# A minibinder on the helical face of a bacterial four-helix bundle

The binder covers a largely helical surface of its target, a bacterial four-helix bundle protein. Leucine, valine, isoleucine, tyrosine and proline give this face a hydrophobic stretch, accompanied by glutamates, basic residues and asparagines.

Target sequence: MKTYDLEERLLEYSVRIIKIVEQLPNTRTGNHVAGQLLRSGTSPYPNHGEAQAAESPKDFIHKLRISLKELREAQRWLKLIQHVPLIKKPELLDDILQETEELIKIFVTSIKTAEKKQK

Starting sequence of the 94-residue binder: SNSNMEDATEEELEEYIEETKKNLKRGDVVDAKLEALAKRNPKQKKYIEAMIELLRLLMNHYKRVVENKAFARDDPSDDLEMWLSFLERKIAEQ

Here is the predicted structure of the unmutated complex.
């Protein structure tokens, strides 16, 4: 039950991101942030999935780095949504922000491990 | 002075909407395939059902984008296409 824990977490994270995106106001600002968060918050899941099918260790690390970059961007958009605020109950983002930080740490560790194996 | 991305790209907006509608129809096919996959994979059923929920949320989001035209400039349809390609690969992997 361990190798799919991250995949399941990323899937659930993506679902939570979309639900947040759907709470954003139907305004130009809300729609802009919605599009950016949708992309950055949901793409770590398929990019990690594609890393598992990577053709080389470099391709694997590249896909993980994309996921990490997107998670850091999603974190910034979530903080913006919370601080403006762009949703009715900004405190509800505390848990997703915590999960974002934990996922970032997992990807940093995974990349370091993968880089060691490239020896 | 009122040239913004939406004004300058009315034809690009229409192409985006048409491509997004095409991808939404493709999404209906993926949905049906995921439903069938869930039925034949009881050990992974909950995981596959979460993928179905994800797909339906994405499709509903893009349906609203098409209806409102407000999202077309800031959420390119190639993200939906990438998601559909990913899910199609997951279905093929079983």
């Amino acid at each position: 039950m361990k190798t799919y824990d991250l995949e399941e977490r990323l899937l659930e994270y993506s679902v939570r991101i979309i639900k947040i995106v759907e709470q954003l106001p139907n305004t130009r600002t809300g729609n802009h942030v919605a599009g950016q968060l949708l992309r950055s918050g949901t793409s770590p899941y398929p990019n990690h999935g594609e890393a598992q099918a990577a053709e080389s260790p470099k391709d694997f690390i590249h896909k993980l780095r994309i996921s990490l970059k997107e998670l850091r961007e999603a974190q910034r958009w979530l903080k913006l949504i919370q601080h403006v605020p762009l949703i009715k109950k900004p405190e509800l983002l505390d848990d997703i922000l915590q999960e974002t930080e934990e996922l970032i740490k997992i990807f940093v560790t995974s990349i370091k491990t993968a880089e060691k194996k490239q020896k | 002075s009122n040239s913004n991305m939406e004004d300058a790209t009315e034809e690009e907006l229409e192409e985006y909407i048409e491509e997004t509608k095409k991808n939404l129809k493709r999404g209906d096919v993926v949905d049906a395939k995921l439903e069938a996959l869930a039925k034949r994979n009881p050990k992974q059923k909950k995981y596959i059902e979460a993928m179905i929920e994800l797909l339906r949320l994405l499709m509903n989001h893009y349906k609203r984008v098409v209806e409102n035209k407000a999202f077309a400039r800031d959420d390119p349809s190639d993200d939906l296409e990438m998601w559909l390609s990913f899910l199609e690969r997951k279905i093929a992997e079983q």

All structures and binding changes here are computed, and none is measured at the bench. Each design edits the parent sequence, the best binder up to that point.

## Helix 2 and the loops around helix 3

With Y47I, the binder is predicted to hold the target less firmly. Binder Y47 lies against target E7, E8, L11 and Y45 and hydrogen-bonds to target E7 and Y45. The isoleucine variant cannot be placed reliably, so its contacts are unknown. Tyrosine stays.

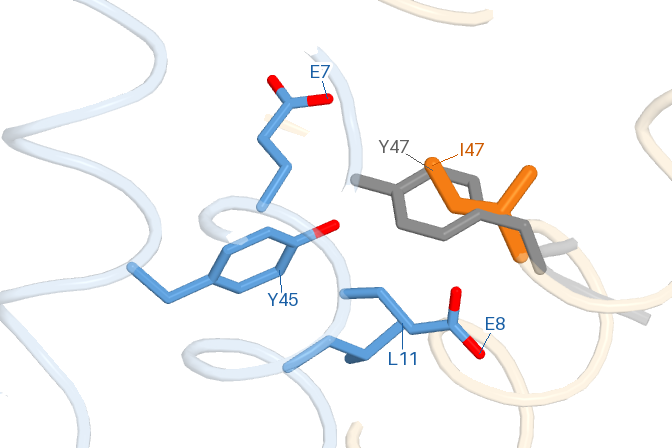
Y47I laid onto the parent's pose, with the old side chain gray, the new one orange and target E7, E8, L11 and Y45 blue. The close-ups each come from a single predicted structure, whose polar contacts are dashed; only those that persist from model to model count as bonds in the text.

It would seem that N68D leaves predicted affinity much higher. This loop residue only grazes target N26 before and after, so its own contacts do not explain the gain. Binder D74 newly meets target R28 and hydrogen-bonds to target N31, suggesting that the added charge helps position helix 3. N68D enters the parent sequence.

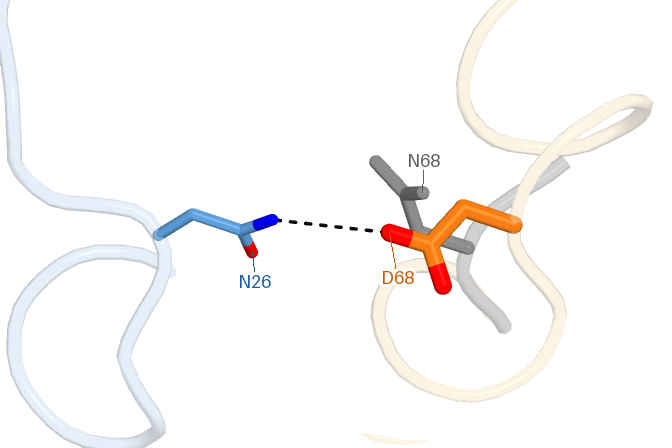
N68D beside target N26.

Seemingly, the H61V variant's computed affinity is lower than that of the parent sequence. On helix 2, H61 hydrogen-bonds to target E22 and touches target L38. Valine still meets the glutamate but cannot bond to it and loses the leucine, which may account for the drop in this background. The edit is set aside.

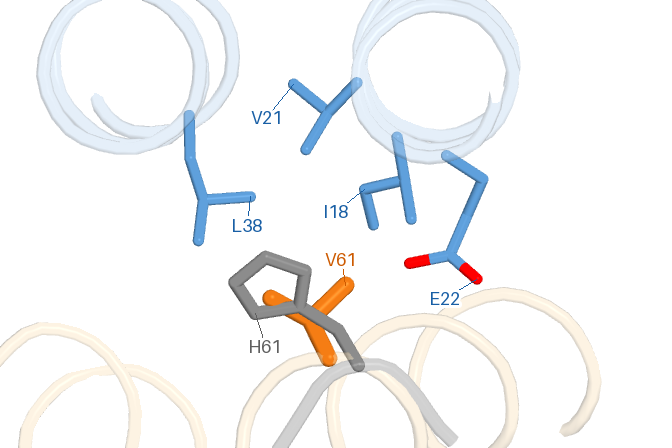
H61V among target I18, V21, E22 and L38.

With A50L+D75V, the modelled binder holds the target more firmly. On helix 2, A50 reaches only target L11, whereas leucine also reaches target E8 and E12. Loop residue D75 skims target N31 and G35, and valine there has no lasting contact. The leucine's wider coverage is a plausible cause, though neither edit is tested alone. Both carry forward.

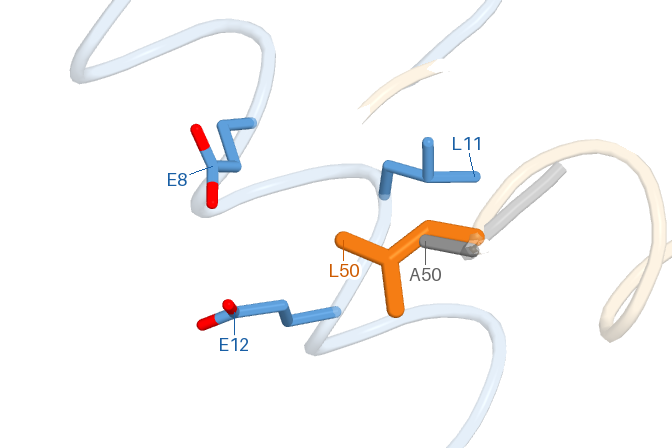
A50L with target E8, L11 and E12.

It would seem that L54A raises predicted affinity. In the middle of helix 2, L54 rests on target L11, S14, V15 and I18, while alanine hardly reaches that surface. Binder W83 now meets target L11 and S14, and binder M82 meets target S43, so the smaller residue may let helix 4 settle closer. The parent sequence takes L54A.

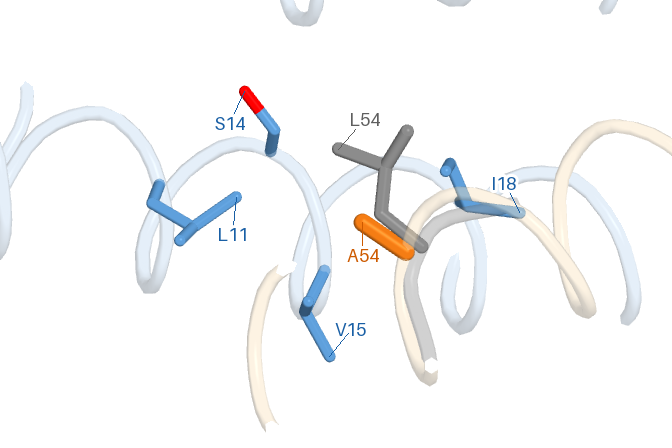
L54A facing target L11, S14, V15 and I18.

The L57F variant's computed affinity appears far lower than the parent's. The ring keeps this helix 2 position's contacts with target I18 and K19 and adds target E22, but binder L58 loses target I18. The extra bulk probably disturbs the fit between the helices. Leucine stays.

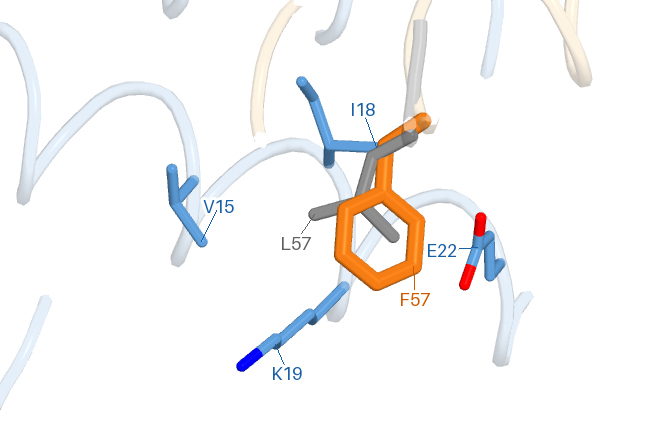
L57F with target V15, I18, K19 and E22.

## Helix 3 and target N31

With D74A, the binder is expected to hold the target just as firmly. Either side chain touches target N31 from helix 3, which suggests that the carboxylate is dispensable by this stage. The parent sequence is unchanged.

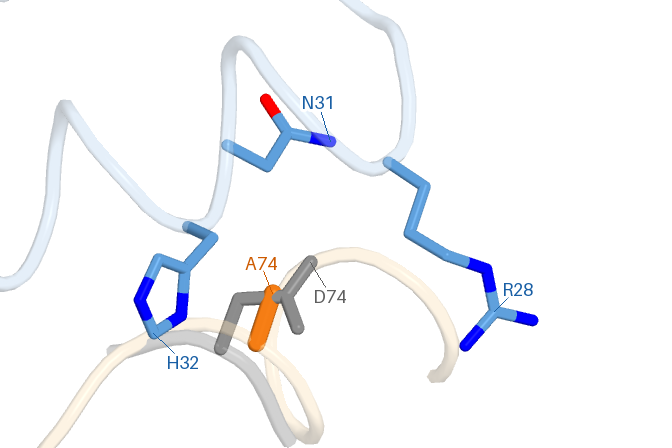
D74A near target R28, N31 and H32.

It would seem that F71L leaves modelled affinity where it was. Leucine takes over the ring's contact with target N31, so this helix 3 site apparently need not be aromatic. Hydrogen bonds from binder H61 to target E22 and binder R64 to target N26 disappear without net cost. F71 is retained.

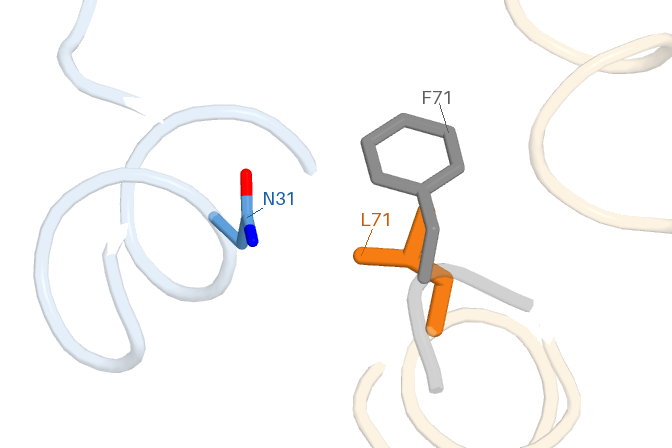
F71L beside target N31.

Seemingly, D74L+M82L has the same predicted affinity as the parent sequence. Binder position 74 still meets target N31, and position 82, on helix 4, still covers target S43 and P46. Leucine seems an adequate substitute at both sites, but neither edit is kept.

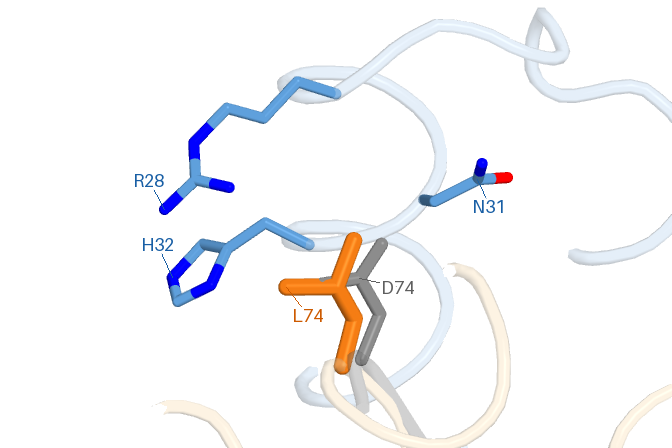
D74L near target R28, N31 and H32.

## The surface around target E7, Y45 and P46

With Y47L, the modelled binder holds the target just as firmly. Leucine stays against target E7 and E8 but gives up target L11 and the hydrogen bond to target Y45. A new salt bridge from binder K46 to target E8 may compensate. Leucine may also suit helix 2 better than β-branched isoleucine, although the two were tried in different parents. Y47 remains.

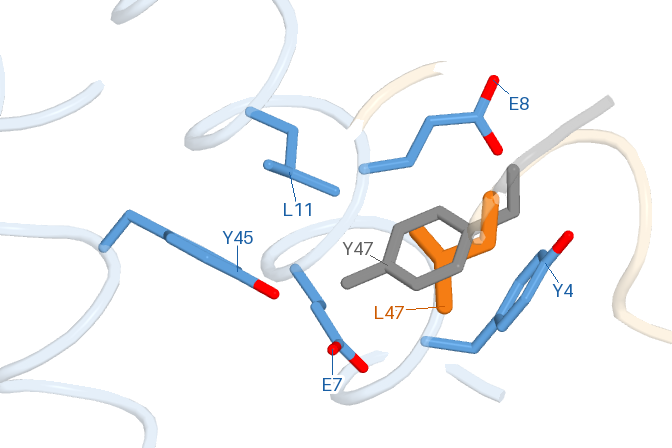
Y47L among target Y4, E7, E8, L11 and Y45.

F86Y would seem to leave computed affinity unchanged. Both rings lie across target Y45, P46 and G49 from helix 4. The added hydroxyl hydrogen-bonds to target E7, perhaps only repaying the cost of shedding water. The edit is not adopted.

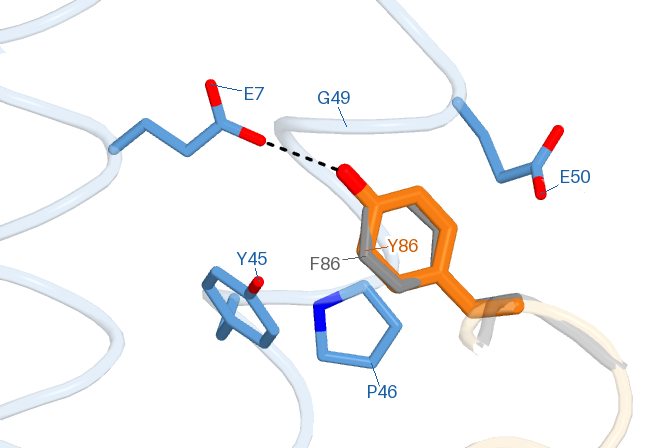
F86Y with target E7, Y45, P46, G49 and E50.

Seemingly, the R89N variant's predicted affinity matches the parent's. The short, neutral asparagine loses the salt bridge from helix 4 to target E50, while binder R64 gains one with target E22. The original bridge may be worth little, or its loss may be offset. R89 stays.

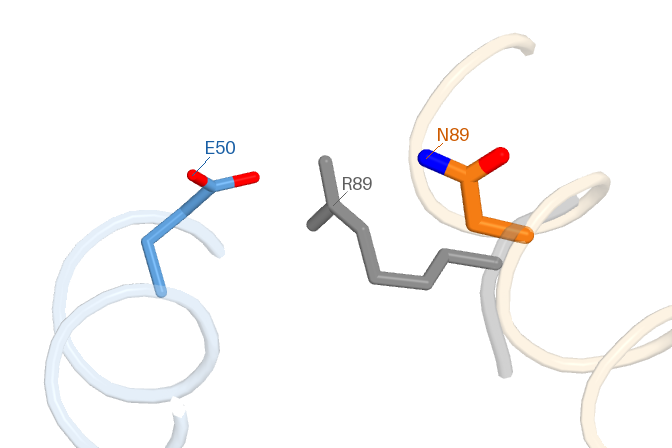
R89N opposite target E50.

With M82N+K90R, both on helix 4, the binder is predicted to hold on just as firmly. Methionine covers target S43 and P46, whereas asparagine merely brushes the proline. Arginine preserves lysine's positive charge and its salt bridge to target E7. The parent sequence takes neither edit.

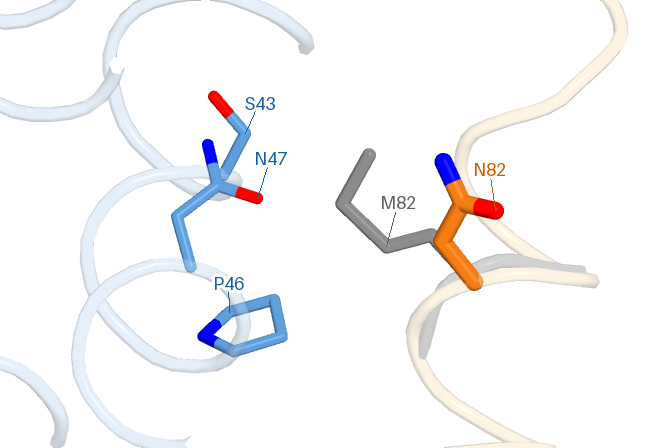
M82N beside target S43, P46 and N47.

## The N-terminus and the far end of helix 2

It would seem that N2S leaves expected affinity where it was. N2, in the binder's opening loop, has no stable partner on the target. Serine hydrogen-bonds to target Q36, but a bond from a presumably mobile terminus may add little. It is not kept.

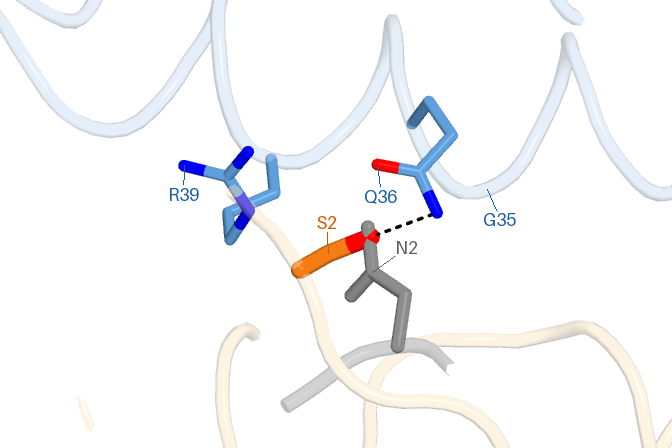
N2S near target G35, Q36 and R39.

Made again in the current parent sequence, H61V seemingly gives higher predicted affinity. Valine again gives up the hydrogen bond to target E22, and only skims target I18 and L38. Meanwhile binder E53 and L57 reach target V15, and binder R64 hydrogen-bonds to target N31. Since this edit ranked worse, the parent has acquired A50L, D75V and L54A, which may have reseated helix 2 so that a smaller residue now fits. H61V carries forward.

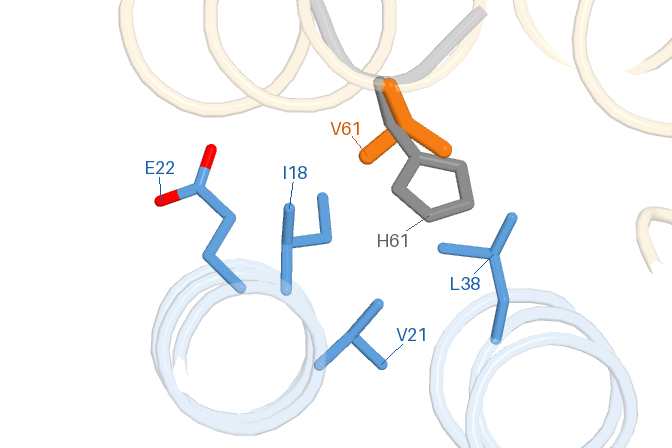
H61V with target I18, V21, E22 and L38.

With N2K, the modelled hold on the target is just as firm. Neither residue engages the target steadily, so the new charge apparently goes unused. Binder E6 loses its hydrogen bond to target H32 without evident cost. N2 stays.

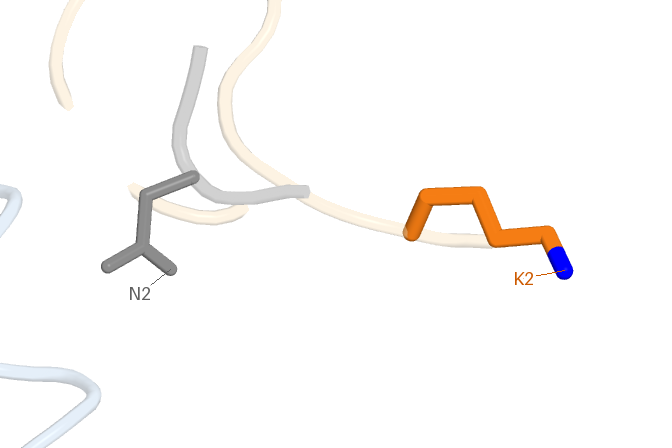
N2K, with the old binder laid onto the new pose and no target residue close enough to draw.

## The patches at target L11 and N31

It would seem that F71I+W83A leaves predicted affinity far lower. From helix 4, W83 spans target L11, S14, T42, Y45 and P46 and hydrogen-bonds to the backbone of target T42. Alanine keeps none of this, and binder I71 loses the phenylalanine's contact with target N31. Removing the broad indole is the likelier cause, though the edits are not separated. Both are dropped.

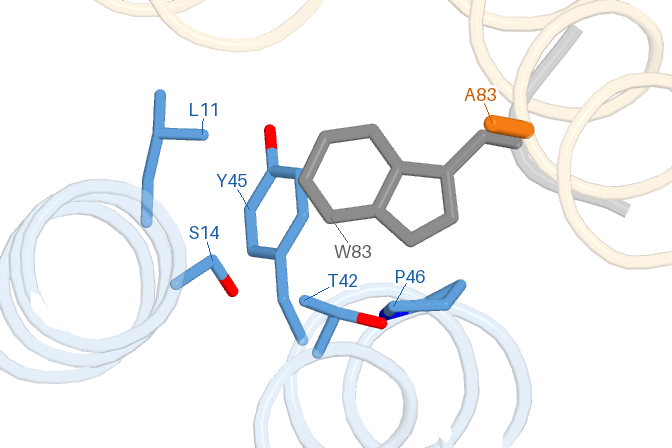
W83A facing target L11, S14, T42, Y45 and P46.

Seemingly, computed affinity for M51V+D74A is the same as for the parent sequence. On helix 2, valine maintains methionine's hydrophobic contact with target L11. On helix 3, alanine keeps target N31 but loses target H32, apparently a minor contact. Neither edit carries forward.

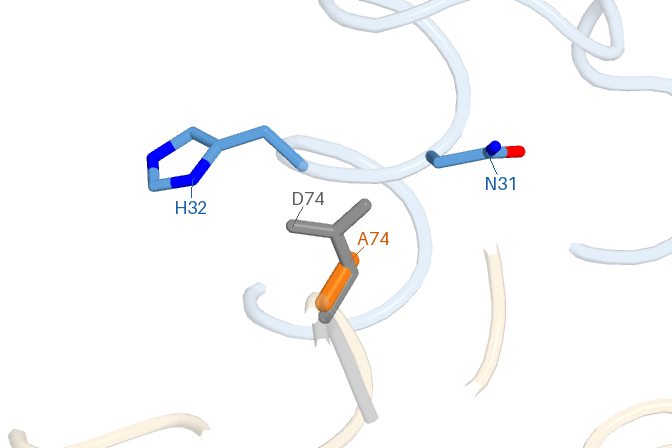
D74A beside target N31 and H32.

With M51Y, the binder is predicted to hold the target far less firmly. Tyrosine keeps target L11 and adds both contact and a hydrogen bond with target Y45, while binder E6 loses its bond to target H32. These changes do not explain so large a drop. The ring may crowd the region that binder W83 occupies. Methionine stays.

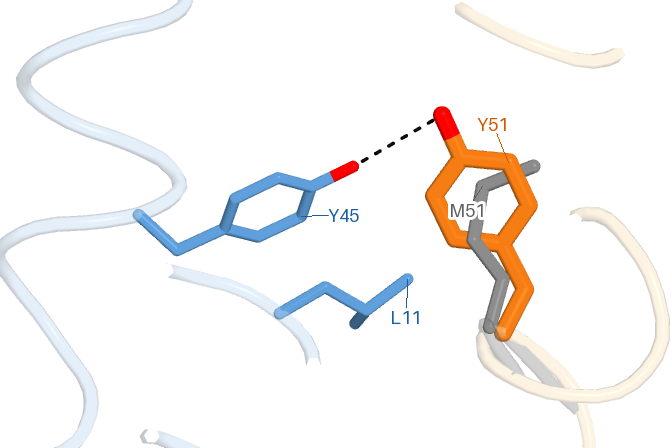
M51Y with target L11 and Y45.

## The whole interface

The best design carries A50L+L54A+H61V+N68D+D75V. Its predicted binding ranks far above that of the start, and its interface is modelled with confidence.

Final sequence: SNSNMEDATEEELEEYIEETKKNLKRGDVVDAKLEALAKRNPKQKKYIELMIEALRLLMNVYKRVVEDKAFARDVPSDDLEMWLSFLERKIAEQ

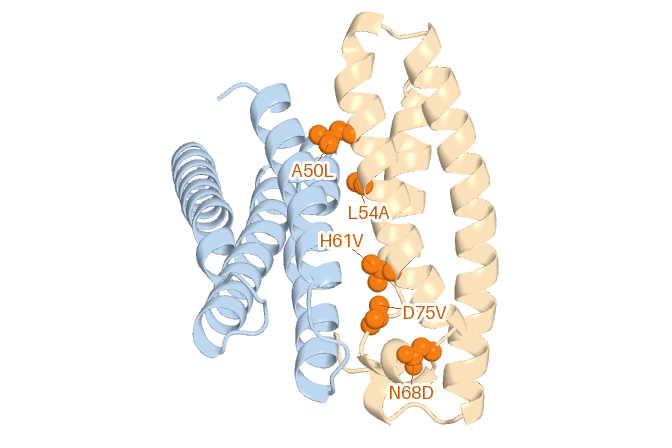
The final complex, with the target pale blue, the binder pale orange and side chains that differ from the start as orange spheres.

The predictions favor a hydrophobic center built from binder helices 2 and 4. Binder W83 appears to anchor it between target L11 and P46, with an aromatic residue at 86 alongside. On helix 2 they favor tyrosine or leucine at 47, methionine or valine at 51, a small residue at 54 and leucine at 57. Leucine at 50 is favored together with valine at 75, and valine at 61 only in the background that also has alanine at 54.

Toward the edge, the predictions favor aspartate at binder position 68 and tolerate varied side chains at 2, 74, 82 and 89. They argue against isoleucine at 47, aromatic bulk at 51 or 57, and removing the rings at 71 and 83 together. On this target, a close fit between helices appears to matter more than added hydrogen bonds.